# Reading a minibinder interface, one side chain at a time

A phenylalanine on a loop stands out at this binding site, a surface built mostly from loops rich in proline and asparagine. The target is a PEP-CTERM sorting domain-containing protein from the Telluria group, and the binder is a helical miniprotein of 84 residues.

Target sequence: MKNLKKTALASGLTLALLGGITPASQATVLTINFSLNGAFSGGVPSAPADPTAVFATAVFDDGGGTGSVTLTMSVLSNLLVGAYVNDWYFNLDPSITNQVNAPTFTHDASTTAASSITVFKNPNGFPNCCKADGTGGDYDINFEFPTANPGQLARNATSKYTLTGAGLTANSFNYLSVPQNADGGSYISAIHVQGYNDSVWIAGNGSTGGGGGGGGGGGSGGEVPEPGSLLLVGLGLLSLGLGRKLRLGSKTE

Starting binder: MDREVEREMREFLRAIRRLDRRAYRRARRALREAQRRGYPPRYVMAYVIRTVLYYARRYQGDPELRARLIARAREYNGALLRSR

Predicted complex (target, then binder):
């Protein structure tokens, strides 16, 4: 039916009714951008010189389904030569019981491999497997990357994994770390950057949206949706037939 | 910002209370604990939301209530993150 109905959805698709073909769900993409102005402990490298420039990204894309999420961790060309990311921290929605036993992580062999992946499986809800130095909080997941050559996650490198577990979506990773103390911060992701005469912990800024265009983050960040704010978003702006929960650019809740 | 977070927290707690009084009492305990630790309001709300999400796992015998608790907590988590 519907199709069918009557939402301007027919802008190219109407009919479909119903021979058992379901419309594809809109992917949720969580993009986390890192710039030097997110530093919370340590000394920043000399590049990028502009502290607002994005130099690393993490992108979670669930393809519109549940149970499988692609994570792409990228370091851009503007990070100081010789510097690299040795730890990348994330969090996990505590309500998904099928995720209590850690997602399965499948490496895309064409990309940089983590040397180890730690997922905290504490059923009591406030694990602290992974403390970011100083005041960055306690996290649920660490991707640790080589600190020696070859194999570092350095400028122009990407590391890609498929995370599998029932109920996973991109939003499963959109949760704040637990602060370590009253002075502590709380962030959805943090990275540790080394390879120069210092090191630094940097918090990321995240946004979510449907698949398709968005503001420019690094790399494939061009696919990052606008931060739920909201303008006319082609996908749901017209309220057209398929999942129209998209209320005007505002994000799902 | 802090005022808006505090309002969102009250609305969240009220919504949880309407769904389940045990979850509400656990959320209130988490709120008092986070305030005692001195967390800023934004992080207090994050702590309370994660507590509700964790405790919803215990509602295996009532999957509709479990789903409603999770959906409300996820809704408010999304709102919290957008309000930075």
């Amino acid at each position: 039916m519907k199709n069918l109905k009557k939402t301007a959805l027919a802008s190219g698709l109407t009919l479909a009714l119903l021979g058992g073909i379901t419309p594809a769900s809109q992917a949720t993409v969580l993009t986390i951008n890192f710039s030097l102005n997110g530093a919370f402990s340590g000394g920043v490298p000399s590049a990028p010189a502009d502290p607002t420039a994005v130099f690393a990204t993490a992108v979670f894309d669930d393809g519109g389904g549940t149970g499988s999420v692609t994570l792409t961790m990228s370091v851009l060309s503007n990070l100081l030569v010789g510097a690299y990311v040795n730890d990348w921290y994330f969090n996990l929605d505590p309500s998904i019981t099928n995720q209590v036993n850690a997602p399965t992580f499948t490496h895309d062999a064409s990309t940089t491999a983590a040397s180890s992946i730690t997922v905290f499986k504490n059923p009591n809800g406030f694990p602290n497997c992974c403390k970011a130095d100083g005041t960055g909080g306690d996290y649920d997941i660490n991707f640790e990357f080589p600190t020696a050559n070859p194999g570092q996650l350095a400028r122009n490198a990407t590391s890609k994994y498929t995370l599998t577990g029932a109920g996973l979506t991109a939003n499963s990773f959109n949760y704040l770390s637990v602060p370590q103390n009253a002075d502590g911060g709380s962030y959805i992701s943090a990275i540790h950057v080394q390879g120069y005469n210092d090191s630094v912990w940097i918090a990321g800024n995240g946004s979510t949206g449907g698949g398709g265009g968005g503001g420019g983050g690094g790399g494939s960040g061009g696919e990052v949706p606008e931060p739920g704010s909201l303008l006319l978003v082609g996908l749901g702006l017209l309220s057209l037939g398929l999942g129209r929960k998209l209320r005007l650019g505002s994000k799902t809740e | 910002m802090d005022r808006e977070v505090e309002r969102e927290m009250r609305e969240f707690l009220r919504a949880i209370r309407r769904l389940d009084r045990r979850a509400y009492r656990r959320a209130r305990r988490a709120l008092r604990e986070a305030q005692r630790r001195g967390y800023p309001p934004r992080y207090v709300m994050a702590y309370v939301i994660r507590t509700v999400l964790y405790y919803a796992r215990r509602y295996q015998g009532d999957p509709e209530l479990r789903a409603r608790l999770i959906a409300r907590a996820r809704e408010y988590n999304g709102a919290l993150l957008r309000s930075r």

The structures here are computed, so every effect on binding is a prediction and none is a measurement. Each mutant carries a change in the binder and is compared with the parent, meaning the best design so far.

## Mutant 1

Q: Leu81, in binder helix 4, rests against the target's Asn174 and Leu176. Is Leu81→Glu predicted to leave binding intact?

A: No, it severely impairs predicted binding, and no reliable complex emerges. A charged carboxylate probably makes a poor neighbour for the target's leucine. The parent stays.

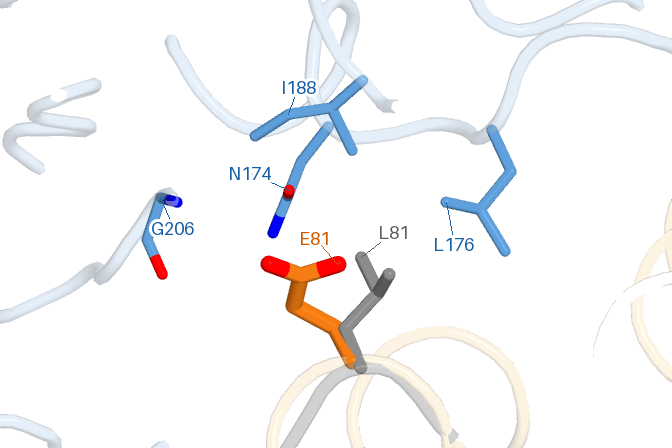
Leu81→Glu beside target Asn174, Leu176 and Ile188, with the old side chain gray, the new one orange and target residues blue. These views use one predicted model apiece and draw its polar contacts as dashes; the text goes by what most predictions agree on, which may be fewer bonds.

## Mutant 2

Q: Binder Leu80, in helix 4, only grazes target Leu176. Should I expect Leu80→Tyr to boost binding?

A: No, expect about the same binding. The binder repositions, and the tyrosine finds no lasting partner, suggesting that this position contributes little. The change is not kept.

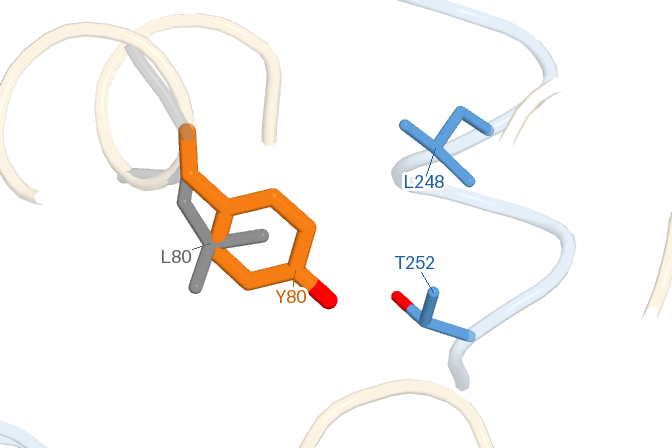
Leu80→Tyr, with target Leu248 and Thr252.

## Mutant 3

Q: Leu53, in binder helix 3, nestles against target Pro94, Ser95 and Tyr175. What happens to predicted affinity when Leu53→Met is introduced?

A: Predicted affinity falls steeply, with no dependable bound arrangement. Methionine is also hydrophobic but is longer and unbranched, so the spot may require leucine's particular shape. The parent stays.

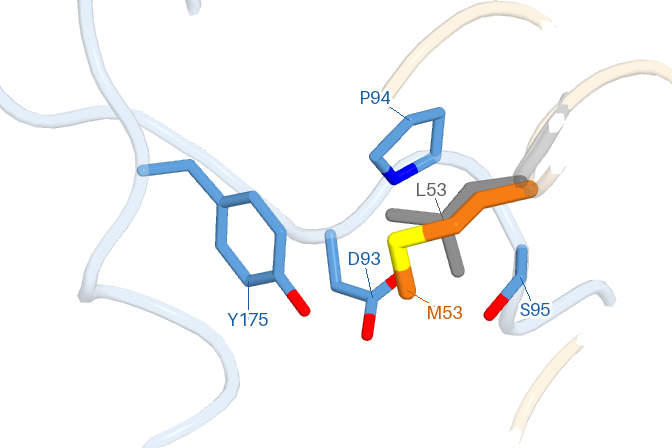
Leu53→Met, with target Asp93, Pro94, Ser95 and Tyr175.

## Mutant 4

Q: Binder Leu81 lies against target Asn174 and Leu176. Is there any predicted binding benefit from Leu81→Tyr?

A: None. It is a major predicted liability and is dropped. The binder cannot be placed with confidence. A large ring fares no better than glutamate, which suggests that fit matters as well as hydrophobicity.

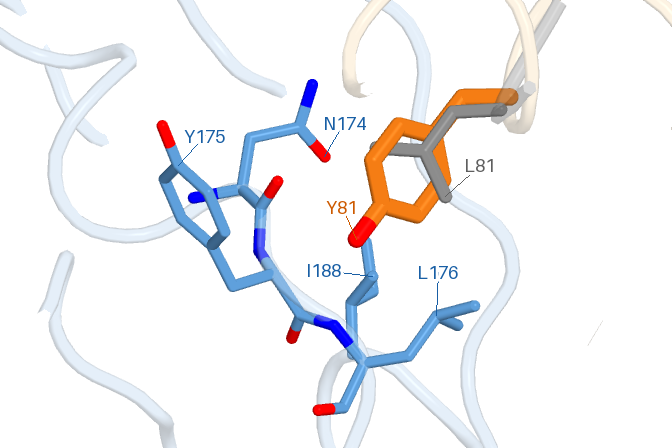
Leu81→Tyr, with target Asn174, Tyr175, Leu176 and Ile188.

## Mutant 5

Q: Tyr39, in a binder loop, touches target Pro179 and hydrogen-bonds to its backbone. Is predicted binding increased, decreased or unchanged by Tyr39→Trp?

A: Increased. The tryptophan gives up the hydrogen bond but covers both Val178 and Pro179 of the target. The binder adjusts, and its Arg57 leaves target Thr97. The broader ring plausibly suits this nonpolar pair well enough to outweigh the losses. This mutant becomes the parent.

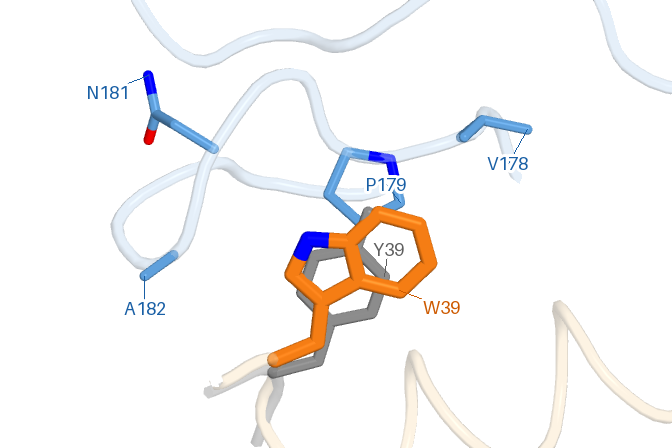
Tyr39→Trp, with target Val178, Pro179, Asn181 and Ala182.

## Mutant 6

Q: In the new parent, Leu53 meets target Asp93 as well as Pro94, Ser95 and Tyr175. Does Leu53→Phe bring a predicted gain, loss or no change?

A: A large predicted loss, with no credible complex. Like methionine, the rigid ring probably fails to fit a space that suits leucine. The leucine is retained.

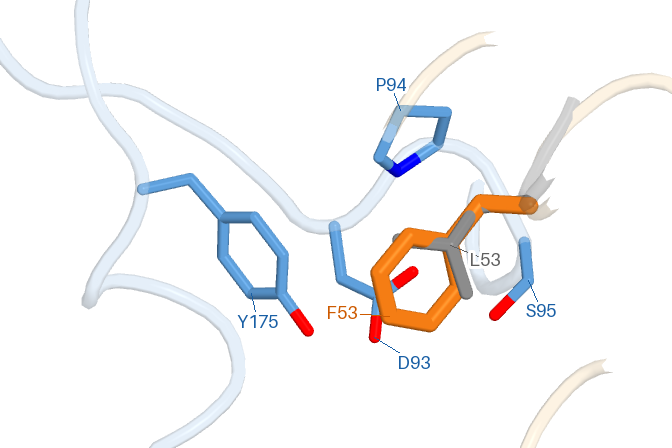
Leu53→Phe, with target Asp93, Pro94, Ser95 and Tyr175.

## Mutant 7

Q: Arg82, near the end of binder helix 4, has no stable contact with the target. Is Arg82→Ala predicted to leave binding intact?

A: Yes, predicted binding is essentially untouched. The binder moves, but alanine has no regular partner either, so the long side chain appears dispensable. The parent stays.

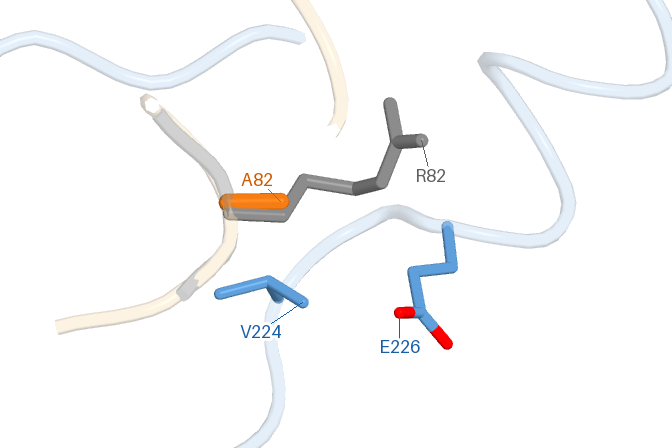
Arg82→Ala, with target Val224 and Glu226.

## Mutant 8

Q: Asn77, in binder helix 4, hydrogen-bonds to the backbone of target Asn174 and leans on Tyr175. Should I expect Asn77→Tyr to boost binding?

A: No, expect a sharp decline. The model settles on no trustworthy binding position. Tyrosine's hydroxyl lies much farther out than asparagine's amide and probably cannot make the same backbone bond. The change is discarded.

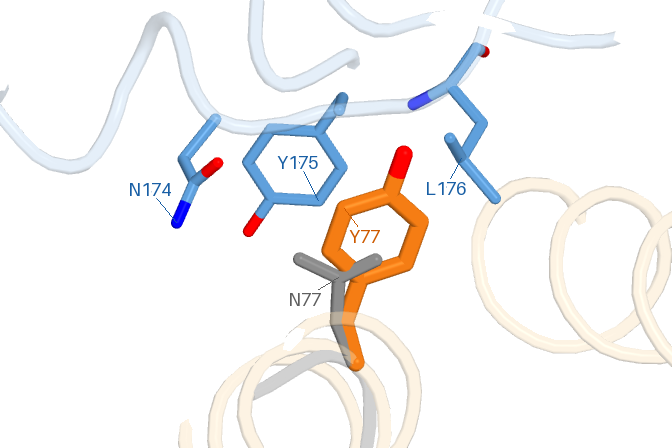
Asn77→Tyr, with target Asn174, Tyr175 and Leu176.

## Mutant 9

Q: Binder Leu53 sits among target Asp93, Pro94, Ser95 and Tyr175. What happens to predicted affinity with Leu53→Arg?

A: Predicted affinity falls heavily, and the docking becomes uncertain. Although arginine could in principle pair with Asp93, it joins methionine and phenylalanine in failing here, consistent with a snug, leucine-shaped space. The parent stays.

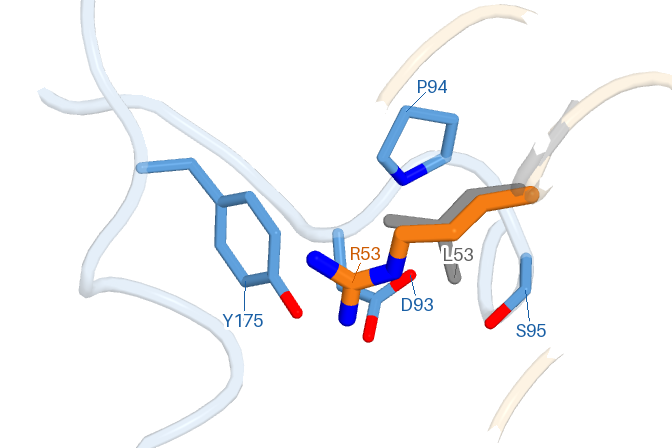
Leu53→Arg, with target Asp93, Pro94, Ser95 and Tyr175.

## Mutant 10

Q: Binder Asn77 bonds to the backbone of target Asn174 and touches Tyr175. Is there any predicted benefit from Asn77→Thr?

A: None. It is a serious predicted liability, leaving no convincing complex. Threonine is small and polar, yet it fails as tyrosine does, so the amide's reach and geometry probably matter. The asparagine is retained.

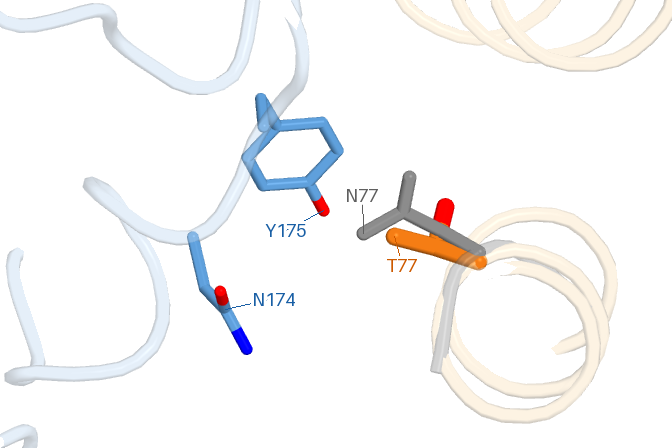
Asn77→Thr, with target Asn174 and Tyr175.

## Mutant 11

Q: Arg42, in binder helix 3, just brushes target Leu176. How would you classify predicted binding after Arg42→Tyr: increased, decreased or unchanged?

A: Decreased. The tyrosine does settle against Leu176, but the binder shifts and its Leu53 loses target Asp93. The added contact may come at the expense of the fit elsewhere. The change is not kept.

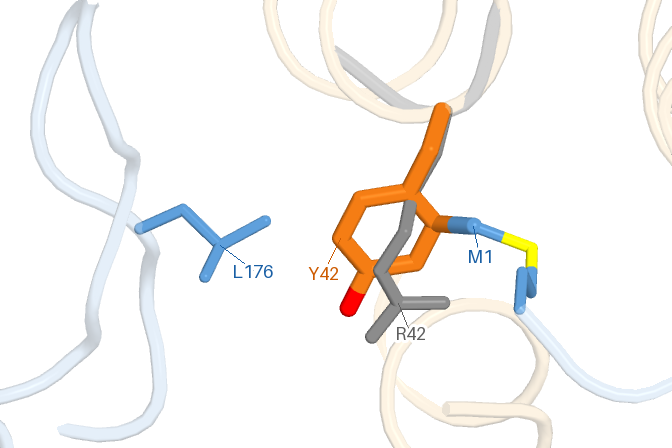
Arg42→Tyr, with target Met1 and Leu176.

## Mutant 12

Q: Arg50, in binder helix 3, lies against target Pro94 and Phe126 and forms a salt bridge with Asp140. Does Arg50→Trp bring a predicted gain, loss or no change?

A: A predicted loss. Tryptophan still touches Pro94 and Phe126, but the salt bridge is gone, and in the altered pose binder Leu53 parts from target Asp93. Arginine likely suits this spot because it offers both a nonpolar stem and a charged tip. The parent stays.

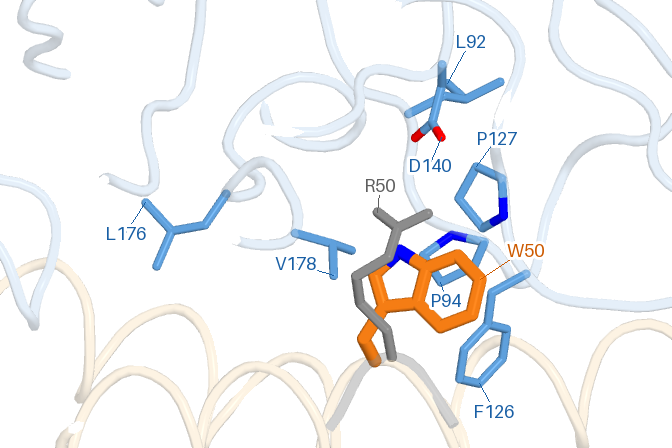
Arg50→Trp, with target Pro94, Phe126 and Asp140 among the residues drawn.

## Mutant 13

Q: In this parent, Leu81 contacts target Ile188 along with Asn174 and Leu176. Is Leu81→Gly predicted to leave binding intact?

A: No, it badly impairs predicted binding, and no reliable placement is found. Glycine removes the side chain and may also loosen the helix. Taken with glutamate and tyrosine, this points to a need for a medium-sized aliphatic residue. The change is dropped.

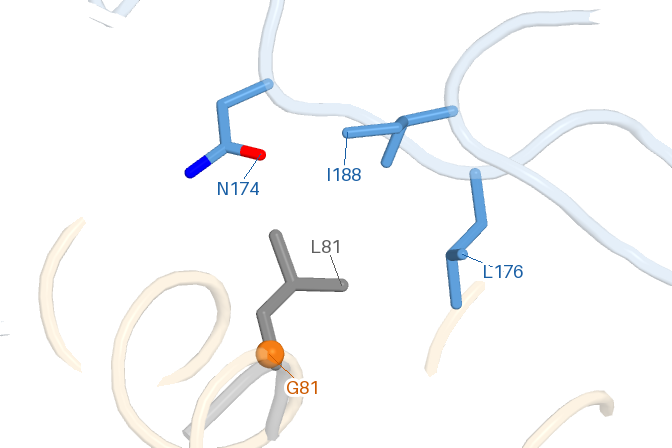
Leu81→Gly, with target Asn174, Leu176 and Ile188.

## Mutant 14

Q: Arg74, in binder helix 4, forms a salt bridge with target Asp93 and a hydrogen bond to Ser95. Should I expect Arg74→Tyr to boost binding?

A: No, expect a steep decline, with no well-defined complex. Neutral tyrosine cannot replace the charge pair, which probably anchors this helix to the target loop. The arginine is retained.

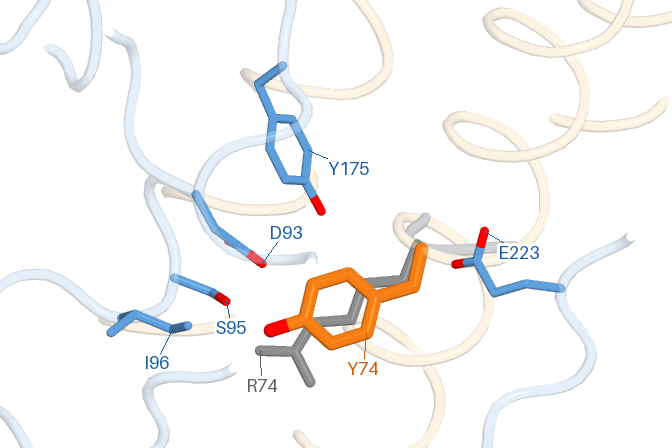
Arg74→Tyr, with target Asp93, Ser95, Ile96 and Tyr175.

## Mutant 15

Q: Binder Arg82 holds no persistent contact with the target. What happens to predicted affinity when Arg82→Met is introduced?

A: Predicted affinity falls. Methionine gains no steady partner, while the binder moves and its Leu53 loses target Asp93. Since alanine is tolerated, the contacts at position 82 do not explain the decline. The parent stays.

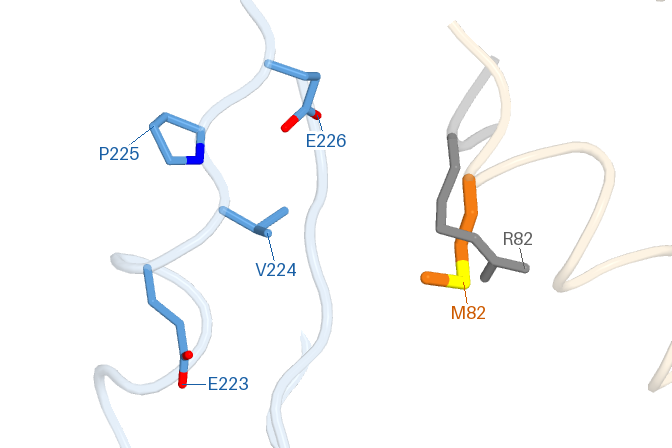
Arg82→Met, with target Glu223, Val224, Pro225 and Glu226.

## Mutant 16

Q: Arg57, in binder helix 3, rests against target Ser95. Is there any predicted binding benefit from Arg57→Gly?

A: Yes, a predicted benefit. Glycine only skims Ser95, and the binder resettles. Removing a long side chain may ease crowding beside this target loop, though no new contact accounts for the gain. This mutant, carrying Tyr39→Trp + Arg57→Gly, becomes the parent.

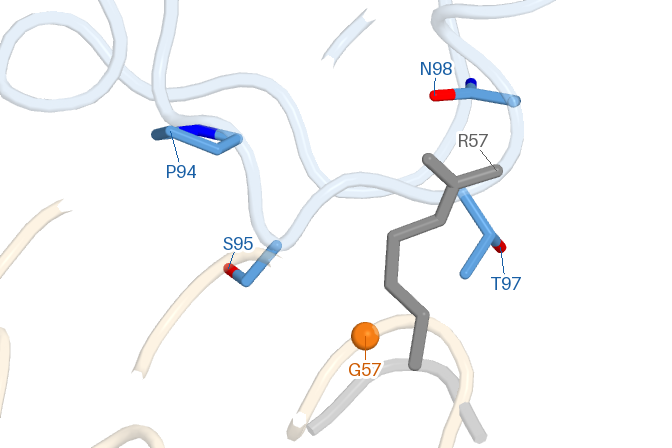
Arg57→Gly, with target Pro94, Ser95, Thr97 and Asn98.

## Mutant 17

Q: Tyr47, in binder helix 3, lies against target Phe126. Is predicted binding increased, decreased or unchanged by Tyr47→Ala?

A: Roughly unchanged. Alanine still reaches Phe126, and as the binder shifts, its Arg50 picks up target Pro127 and its Arg58 meets target Asn98. These contacts may make up for the missing ring. The parent stays.

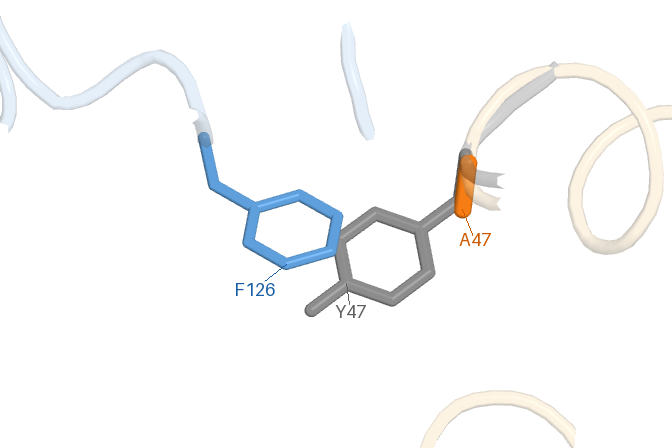
Tyr47→Ala, with target Phe126.

## Mutant 18

Q: Binder Arg82 still lacks a stable target partner in the parent carrying Gly57. Does Arg82→Ala now bring a predicted gain, loss or no change?

A: No appreciable change is predicted. The pose differs, but alanine again stays out of lasting contact, as expected for a position outside the interface. The change is not kept.

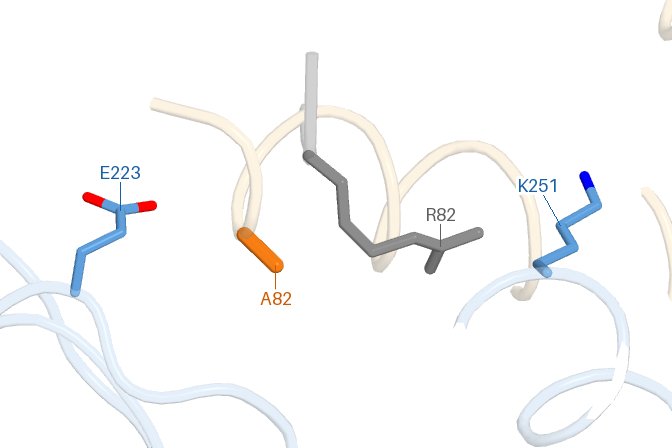
Arg82→Ala, with target Glu223 and Lys251.

## What the target wants

The best design overall carries Tyr39→Trp + Arg57→Gly. Its predicted binding is far better than that of the start, and its interface is modelled with confidence.

Final binder: MDREVEREMREFLRAIRRLDRRAYRRARRALREAQRRGWPPRYVMAYVIRTVLYYAGRYQGDPELRARLIARAREYNGALLRSR

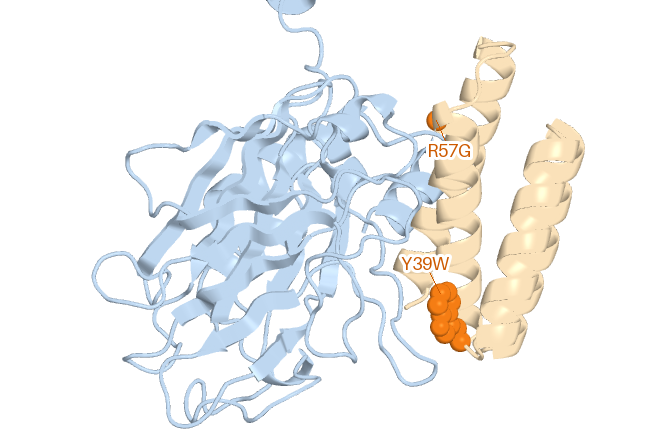
The final complex, with the target pale blue, the binder pale orange and the changed side chains as orange spheres.

The predictions favor leucine at two binder positions: 53, against target Asp93, Pro94, Ser95 and Tyr175, and 81, against target Asn174, Leu176 and Ile188. They also favor three polar anchors on the binder. Asn77 bonds to the backbone of target Asn174, Arg74 engages target Asp93 and Ser95, and Arg50 pairs with target Asp140.

Around this core, the models prefer tryptophan to tyrosine at binder position 39, over target Val178 and Pro179, and glycine to arginine at 57. Target Phe126 is met by binder Arg37 and Tyr47, although alanine serves about as well at 47. Binder Tyr43, Ala46, Tyr54 and Ile70 also line the interface but are untested.

The predictions argue against reshaping either leucine, swapping out the asparagine's amide or trading a salt bridge for an aromatic ring. They also disfavor tyrosine at binder position 42, despite its added contact, and show no benefit from the changes tried at 80 and 82.